# Designing a nanobody against an EthD domain protein from Skermanella

How does a binder hold a surface where oily and charged side chains lie side by side? Nonpolar groups gain from being covered, but a charge stripped of its water needs a polar partner in return. This site on an EthD domain-containing protein from Skermanella mixes both kinds across helices, strands and loops, and our binder is a nanobody.

The target sequence: MFTLALLLYRKPGTSTQEYQTYWHDVHGPIAAKIPGLKGYVQLHGQPDAEGNLPVDGIAQLTFDSEDAMKAGFGSPEGKAALDDVANFADTSRLVSVPVNPRTIV

The starting nanobody: EVQLVESGGGLVQPGRSLTLSCAASGFTFSDNYAGWYRQAPGKQRELVAAIFLDDTSYADSVKGRFTISRDNAKNSIYLQMNSLRPEDTALYYCAALVFRNGVMRFYWGQGTQVTVSS

Backbone model:
């Protein structure tokens, strides 16, 4: 299994609600079509009373392998998902890391 | 070290053409999602055109006027901009999403200015 955690930040000048709604309702179905995607979890940040967050969200994507991940993103569906990121997230701040999820409870 | 270097910006009159170039080192455009983005003053950065493998895509506002291409031998991407309008005035960035040592991130050039005015 190969899991990525993507750190996401909303586009400057957009509200948290605009960002969260687009990510879930528009981007989510687009990204769900990536071939070989075995898990997709969206972790939506909950801002403080002033609307601040250190990270606006985290996407967790799971594939069978690193090669499966590369093939999924290299597909037309994968490219469509990558193109769509610019519609709701600040691509200048986007970064991912490979992770090993460990469930304690 | 990943580097992206844009060139080809300038001041042009409406209706004219420009070609932007972006040369990369530390990765290859043939293997990575890459594209052109722009940011006008007071506006958010937006995707203009992207290329990944042999698939291309364009913002609706530039379809039919702009063309992205890749030259693998020179490890470069280009943006041919035809029929330029004042609304195309922006700082244009080359960017690539590079997967390296298990980490995926966007790398950005410093940008090249395009100004369209009469």
């Amino acid at each position: 299994m190969f899991t990525l955690a993507l750190l996401l930040y909303r586009k400057p000048g957009t509200s948290t609600q605009e960002y969260q709604t687009y990510w879930h309702d528009v981007h989510g179905p687009i990204a769900a079509k990536i071939p070989g995607l075995k898990g997709y979890v969206q972790l939506h940040g909950q801002p403080d009373a002033e609307g601040n967050l250190p990270v606006d969200g985290i996407a967790q994507l799971t594939f069978d392998s690193e090669d499966a991940m590369k093939a999924g993103f290299g597909s037309p569906e994968g490219k469509a998902a990558l193109d769509d990121v610019a519609n709701f997230a600040d691509t200048s701040r986007l970064v991912s890391v490979p992770v090993n999820p460990r469930t304690i409870v | 070290e990943v580097q992206l270097v844009e060139s080809g910006g300038g001041l042009v009159q409406p209706g004219r053409s420009l070609t932007l170039s972006c040369a990369a080192s530390g990765f290859t455009f043939s293997d990575n999602y890459a594209g052109w983005y722009r940011q006008a003053p007071g506006k958010q950065r937006e995707l203009v055109a992207a290329i990944f493998l042999d698939d291309t895509s364009y913002a609706d506002s530039v379809k039919g006027r702009f063309t992205i291409s890749r030259d693998n031998a020179k490890n470069s991407i280009y943006l041919q901009m035809n029929s330029l309008r004042p609304e195309d005035t922006a700082l244009y960035y080359c960017a690539a999403l590079v997967f390296r040592n298990g980490v995926m991130r966007f790398y950005w050039g410093q940008g090249t200015q395009v100004t369209v005015s009469s």

Residues are numbered sequentially along each chain, without an antibody numbering scheme. The target's helices offer nonpolar M69, F73 and L82 among charged E66, K70, K79 and D83, while a strand presents V95 through P98. All structures and binding outcomes here come from computational prediction, and none is measured. Each step makes one or more replacements in the incumbent, the best design so far.

1. Would F52L, in the binder's CDR2, hurt its grip on the target? No, it is predicted to improve it. The phenylalanine lies against target F73, G74, K79 and L82, and the smaller leucine keeps only G74 and K79. Elsewhere, binder F99 trades target E66 for F73, and binder M104 reaches target L6. Removing the ring may let CDR3 settle against nonpolar surface, so a local loss of contact can be an overall gain. F52L is carried forward.

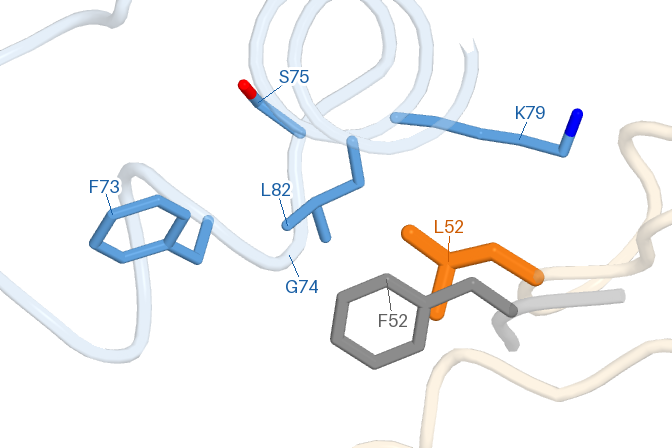
F52L beside target F73, G74, K79 and L82, with the old side chain in gray, the new one in orange and target residues in blue. The close-ups each come from a single predicted structure, whose polar contacts are dashed; the text goes by what most predictions agree on, which may be fewer bonds.

2. Would Y33N/R105Q tighten or loosen the grip? Loosen it greatly, the prediction says. Binder Y33, in CDR1, rests on target K79, L82 and D83 and hydrogen bonds to both the side chain and backbone of D83. Binder R105, in CDR3, only grazes target L94 and V95. The variant cannot be placed reliably, so its contacts are unknown. Asparagine lacks tyrosine's reach and broad face, which makes it the likelier culprit, although the pair cannot be separated. The incumbent stays.

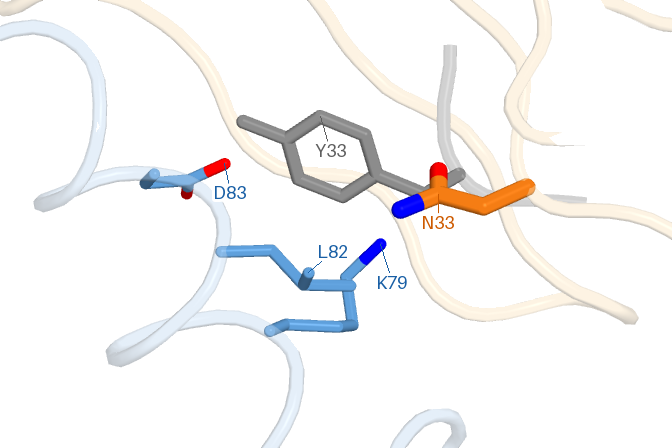
Y33N with target K79, L82 and D83.

3. Can you tell me whether Y33K/G102Y should bind less or more avidly than the incumbent? Far less avidly, as computed. Binder G102, in CDR3, lightly brushes target F2, L4, E66 and P98, and no trustworthy arrangement emerges for either new residue. A lysine at binder position 33 could in principle pair with target D83, but it gives up the ring and brings a positive charge near target K79. Tyrosine in place of glycine may also crowd or stiffen the loop. Neither replacement is kept.

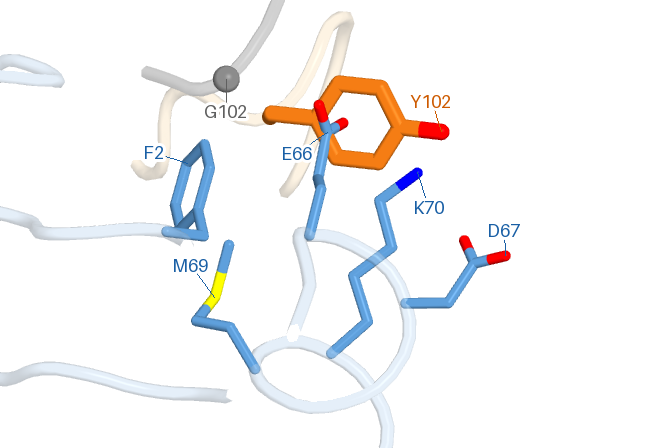
G102Y, laid onto the earlier design's pose, near target F2, E66, M69 and K70.

4. Is Y33L/N101Y bad news for binding? Yes, it is predicted to be very bad news. Binder N101, in CDR3, has no lasting contact to lose, and the variant again finds no dependable position on the target. Leucine preserves nonpolar bulk at binder position 33 but cannot hydrogen bond to target D83. Polar, charged and aliphatic substitutes for Y33 have now fared alike, which suggests that ring and hydroxyl work together, though each came with a second replacement. The incumbent stands.

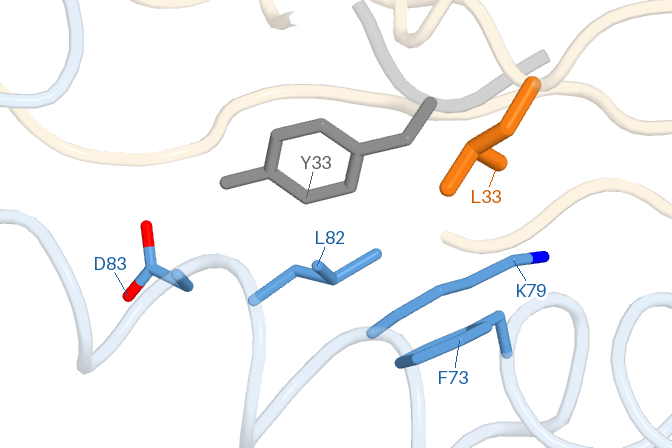
Y33L with target F73, K79, L82 and D83.

5. Would A50Y/L53Y, both in CDR2, hurt the binder's grip? Yes, modelled binding weakens sharply. In the incumbent, A50 just reaches target K79 and D83, and L53 skims target G74. The variant's placement is too uncertain to read contacts from. A light contact need not mean spare room: a tyrosine at binder position 50 could crowd the residues gathered around target K79 and D83. This step alone cannot assign the blame, and the pair is dropped.

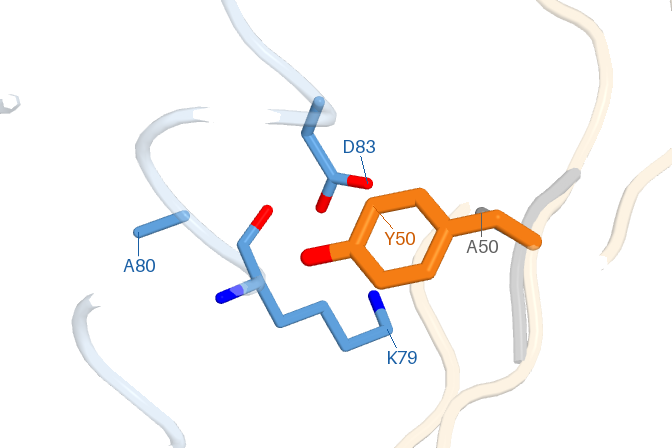
A50Y, laid onto the earlier design's pose, with target K79, A80 and D83.

6. Would F99V, in CDR3, tighten or loosen the hold? Loosen it, by prediction. The phenylalanine presses against target M69 and F73, whereas valine makes only glancing contact with E66 and M69. Binder M104 also loses its contact with target L6. The short, branched side chain probably cannot span the distance to this helix, and the incumbent keeps F99.

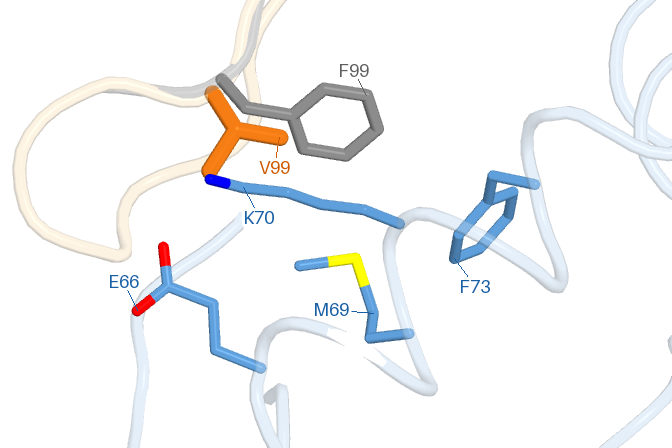
F99V facing target E66, M69, K70 and F73.

7. Should the F106Q variant bind less or more avidly than the incumbent? Much less avidly, according to the computation. Binder F106, late in CDR3, sits against target L94, while glutamine merely brushes T91 and L94. An amide prefers water or hydrogen bond partners and is a poor cover for a leucine, so the loss of a broad nonpolar face is a plausible cause. The replacement is discarded.

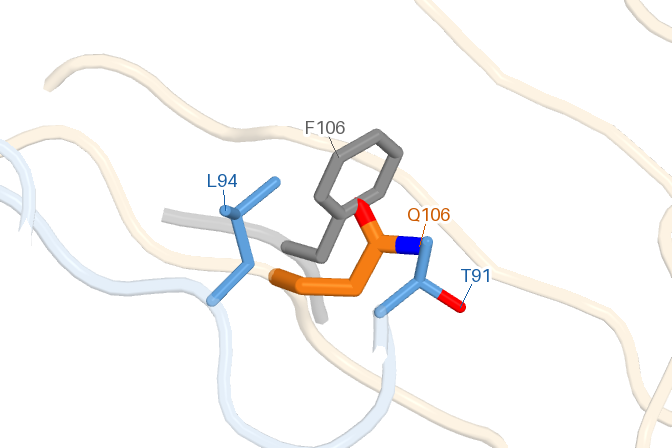
F106Q with target T91 and L94.

8. May I ask whether T56Q/F99Y is bad news for binding? Neither good nor bad, since predicted binding is about the same. At binder position 56, in CDR2, threonine and glutamine both only graze target K79. At position 99, tyrosine keeps the contact with target M69 but not the one with F73. An aromatic ring of similar length seems to be tolerated better than valine, although its hydroxyl finds no target partner in this variant. The incumbent is unchanged.

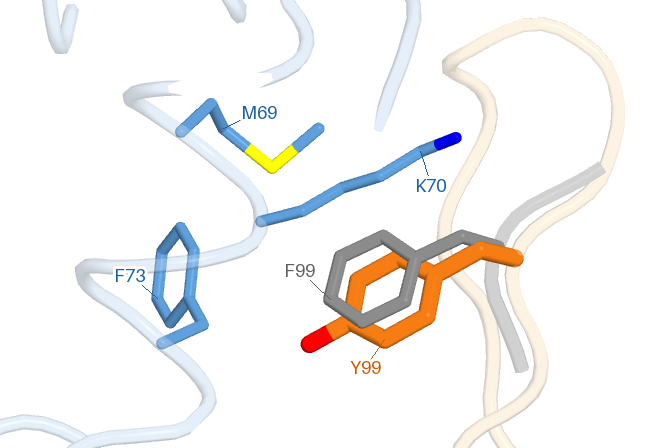
F99Y beside target M69, K70 and F73.

9. Would F106I hurt the grip on the target? Yes, it is expected to weaken it severely. Isoleucine rests on target L94 just as phenylalanine does, so the contacts do not explain the drop. Taken with the glutamine result, it suggests that being nonpolar is not enough and that the size or flatness of the ring matters. The binder keeps F106.

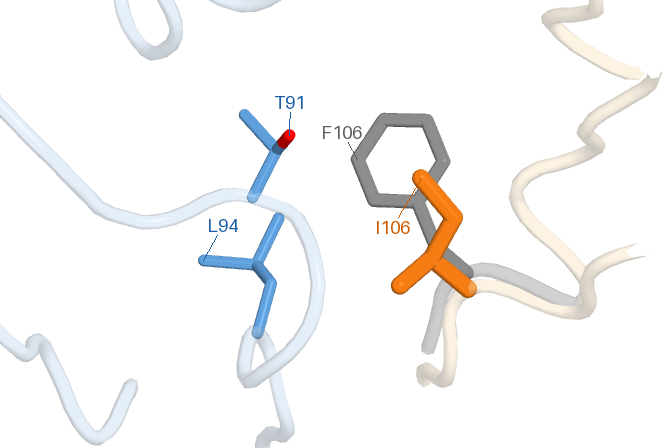
F106I with target T91 and L94.

10. Would F99Y/G102R tighten or loosen the grip? Tighten it, in the prediction. Binder Y99 now hydrogen bonds to target E66 and lies along E66, M69 and K70, where phenylalanine met M69 and F73. Binder R102 settles on target P98, which glycine only skimmed, while binder M104 gives up target L6. Since F99Y brought no gain alongside T56Q, the arginine may supply the benefit or may help the tyrosine find its partner. Both replacements enter the incumbent.

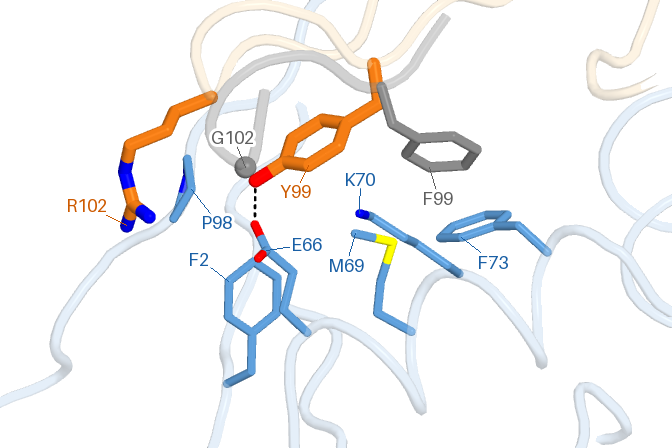
F99Y/G102R among target F2, E66, M69, K70, F73 and P98.

11. Would you say I51T/Y99H binds less or more avidly than the new incumbent? Far less avidly, as modelled. Histidine keeps the hydrogen bond to target E66 and the packing against E66, M69 and K70, and binder position 51, in CDR2, hardly meets target K79 with either residue. The contacts therefore leave the result unexplained. Threonine may undermine the nanobody's own packing beneath CDR2, or the smaller, more polar histidine may cover the helix less well. Neither is adopted.

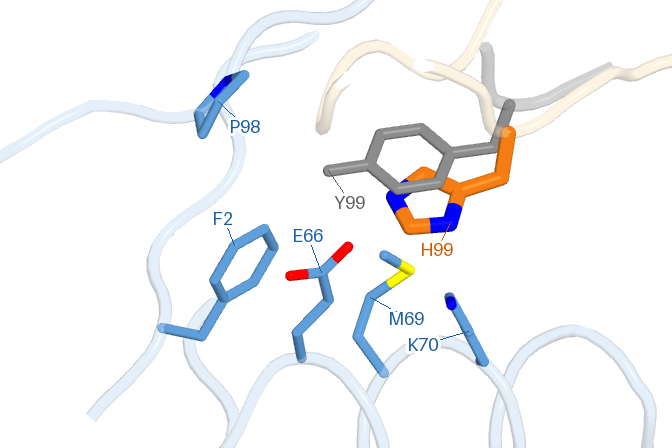
Y99H with target F2, E66, M69, K70 and P98.

12. Is F106V bad news for the binder? Yes, its predicted binding is far worse. In this incumbent F106 leans on target T91, and valine meets L94 instead. Its neighbours suffer too: binder M104 loses a hydrogen bond from its backbone to target S96, and binder R105 no longer rests on target V95. The ring may help hold this stretch of CDR3 against the target strand, although these particular losses appear only with valine. F106 stays.

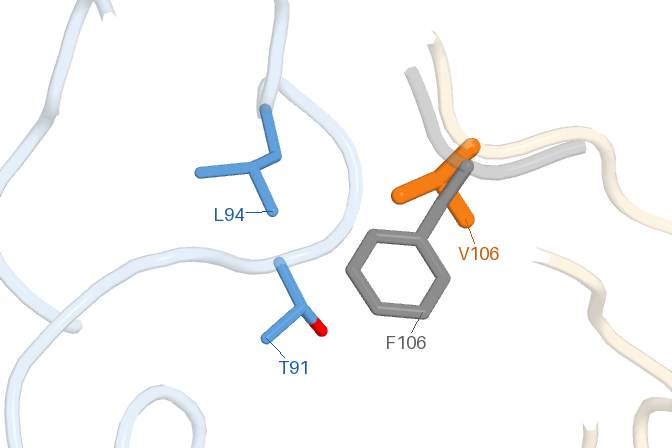
F106V with target T91 and L94.

13. Would R105K hurt the binder's grip? No, computed binding holds about steady. Arginine and lysine both lie against target V95. A valine side chain offers nothing to a charged tip, so this contact probably uses the hydrocarbon stem that the two residues share. With no clear gain, the incumbent retains R105.

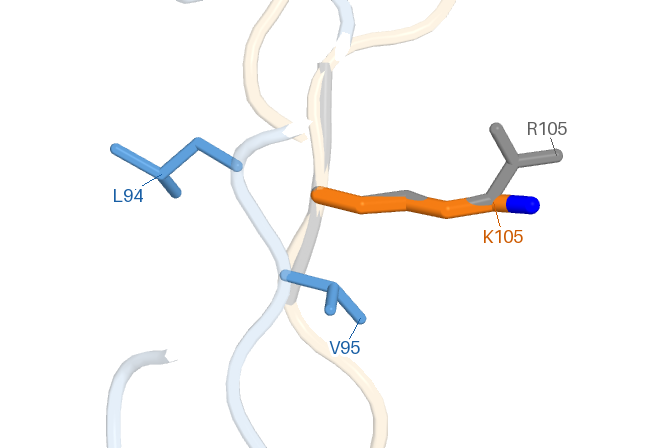
R105K beside target L94 and V95.

14. Would D54E/T56I, both in CDR2, tighten or loosen the hold? Likely neither, as the prediction scarcely moves. Binder position 54 has no persistent target contact with either acid, and isoleucine at position 56 touches target K79 as faintly as threonine does. These side chains appear to sit at the margin of the interface, where their chemistry counts for little. The incumbent remains.

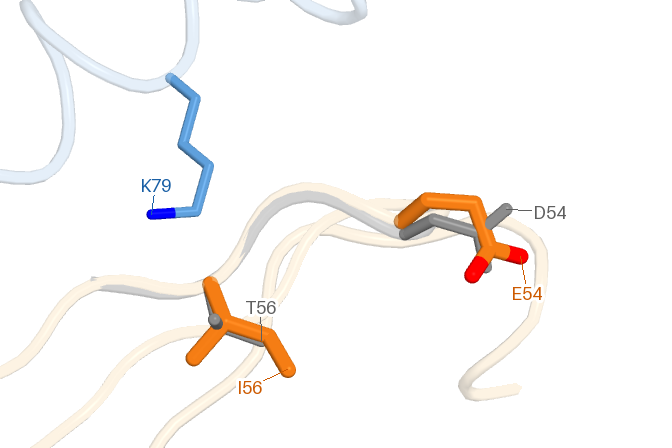
D54E/T56I with target K79.

15. Can you tell me whether L53Y/V98L should bind less or more avidly than the incumbent? More avidly, by prediction. Binder Y53 lies against target G74, which leucine only brushed. Glycine has no side chain and leaves a stretch of helix backbone open, a good seat for a flat ring. Binder position 98, in CDR3, makes no lasting target contact either way, though leucine could help by shaping the loop. Both are carried forward. In hindsight, A50Y looks the likelier offender in step 5, though the background differed.

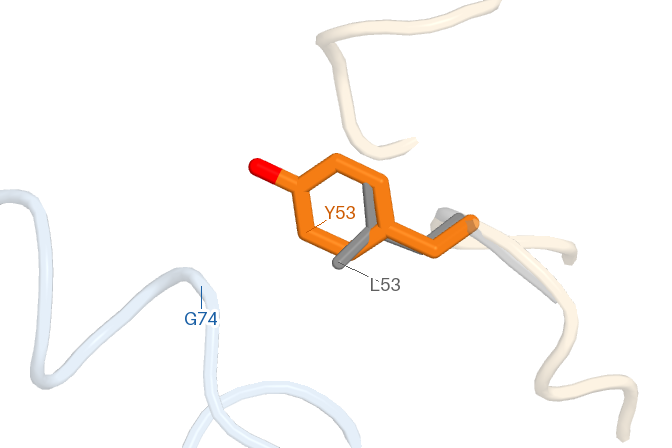
L53Y with target G74.

16. May I ask whether Y53L/R102G, which restores two starting residues, is bad news for binding? Yes, modelled binding is weaker. Leucine falls back to a faint touch on target G74. Binder R102, which in this incumbent forms a salt bridge with target E66 and rests on P98, gives way to a glycine that only skims target S96, V97 and P98. At least one of the two larger side chains appears to contribute, though their shares cannot be separated. The incumbent keeps both.

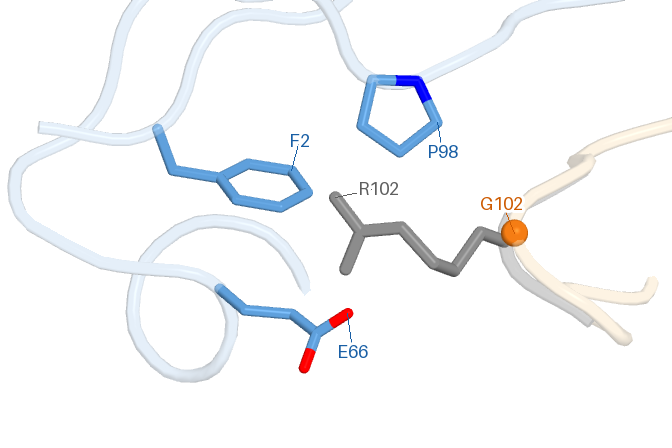
R102G near target F2, E66 and P98.

The best design overall is the incumbent from step 15, F52L/L53Y/V98L/F99Y/G102R. It is predicted to bind far better than the starting nanobody, and its interface is modelled with confidence.

Its sequence: EVQLVESGGGLVQPGRSLTLSCAASGFTFSDNYAGWYRQAPGKQRELVAAILYDDTSYADSVKGRFTISRDNAKNSIYLQMNSLRPEDTALYYCAALLYRNRVMRFYWGQGTQVTVSS

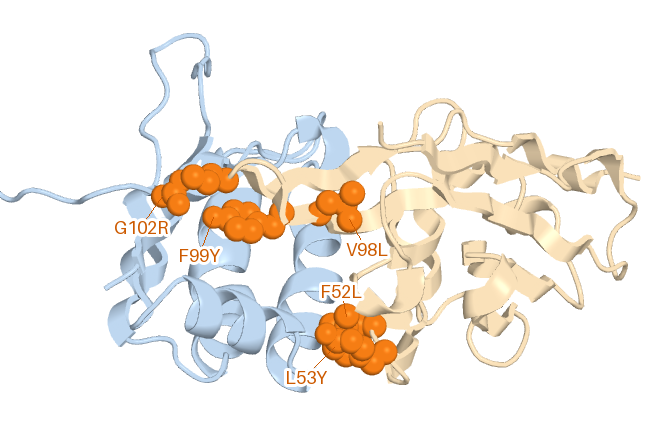
The whole final complex, with the target in pale blue, the binder in pale orange and the side chains that differ from the start as orange spheres.

What, then, does this target want from a binder? The predictions favor covering its nonpolar patches while giving the nearby charges partners. At target K79, L82 and D83, that means a tyrosine at binder position 33 that both packs and hydrogen bonds, supported by hydrogen bonds from binder S57 and packing from L47, D55 and L97. Near target G74, they favor leucine over phenylalanine at binder position 52, and tyrosine at 53, whose gain came together with L98. Around target E66, M69 and P98, they favor binder Y99 and R102 as a pair, each offering packing surface and a polar partner for the glutamate.

Along the target strand, binder M104 pairs its backbone with target S96, position 105 accepts arginine or lysine, and position 106 prefers phenylalanine to every substitute tried. The binder's framework adds Q44 at target K11 and P12, and W108 at target T91 and S92, though neither was varied. Binder positions 54 and 56 look tolerant. The predictions argue against giving up the ring at 106 or shrinking 99 to valine. Less certainly, because the evidence comes from paired replacements, they also argue against replacing Y33, adding bulk at 50, or combining threonine at 51 with histidine at 99.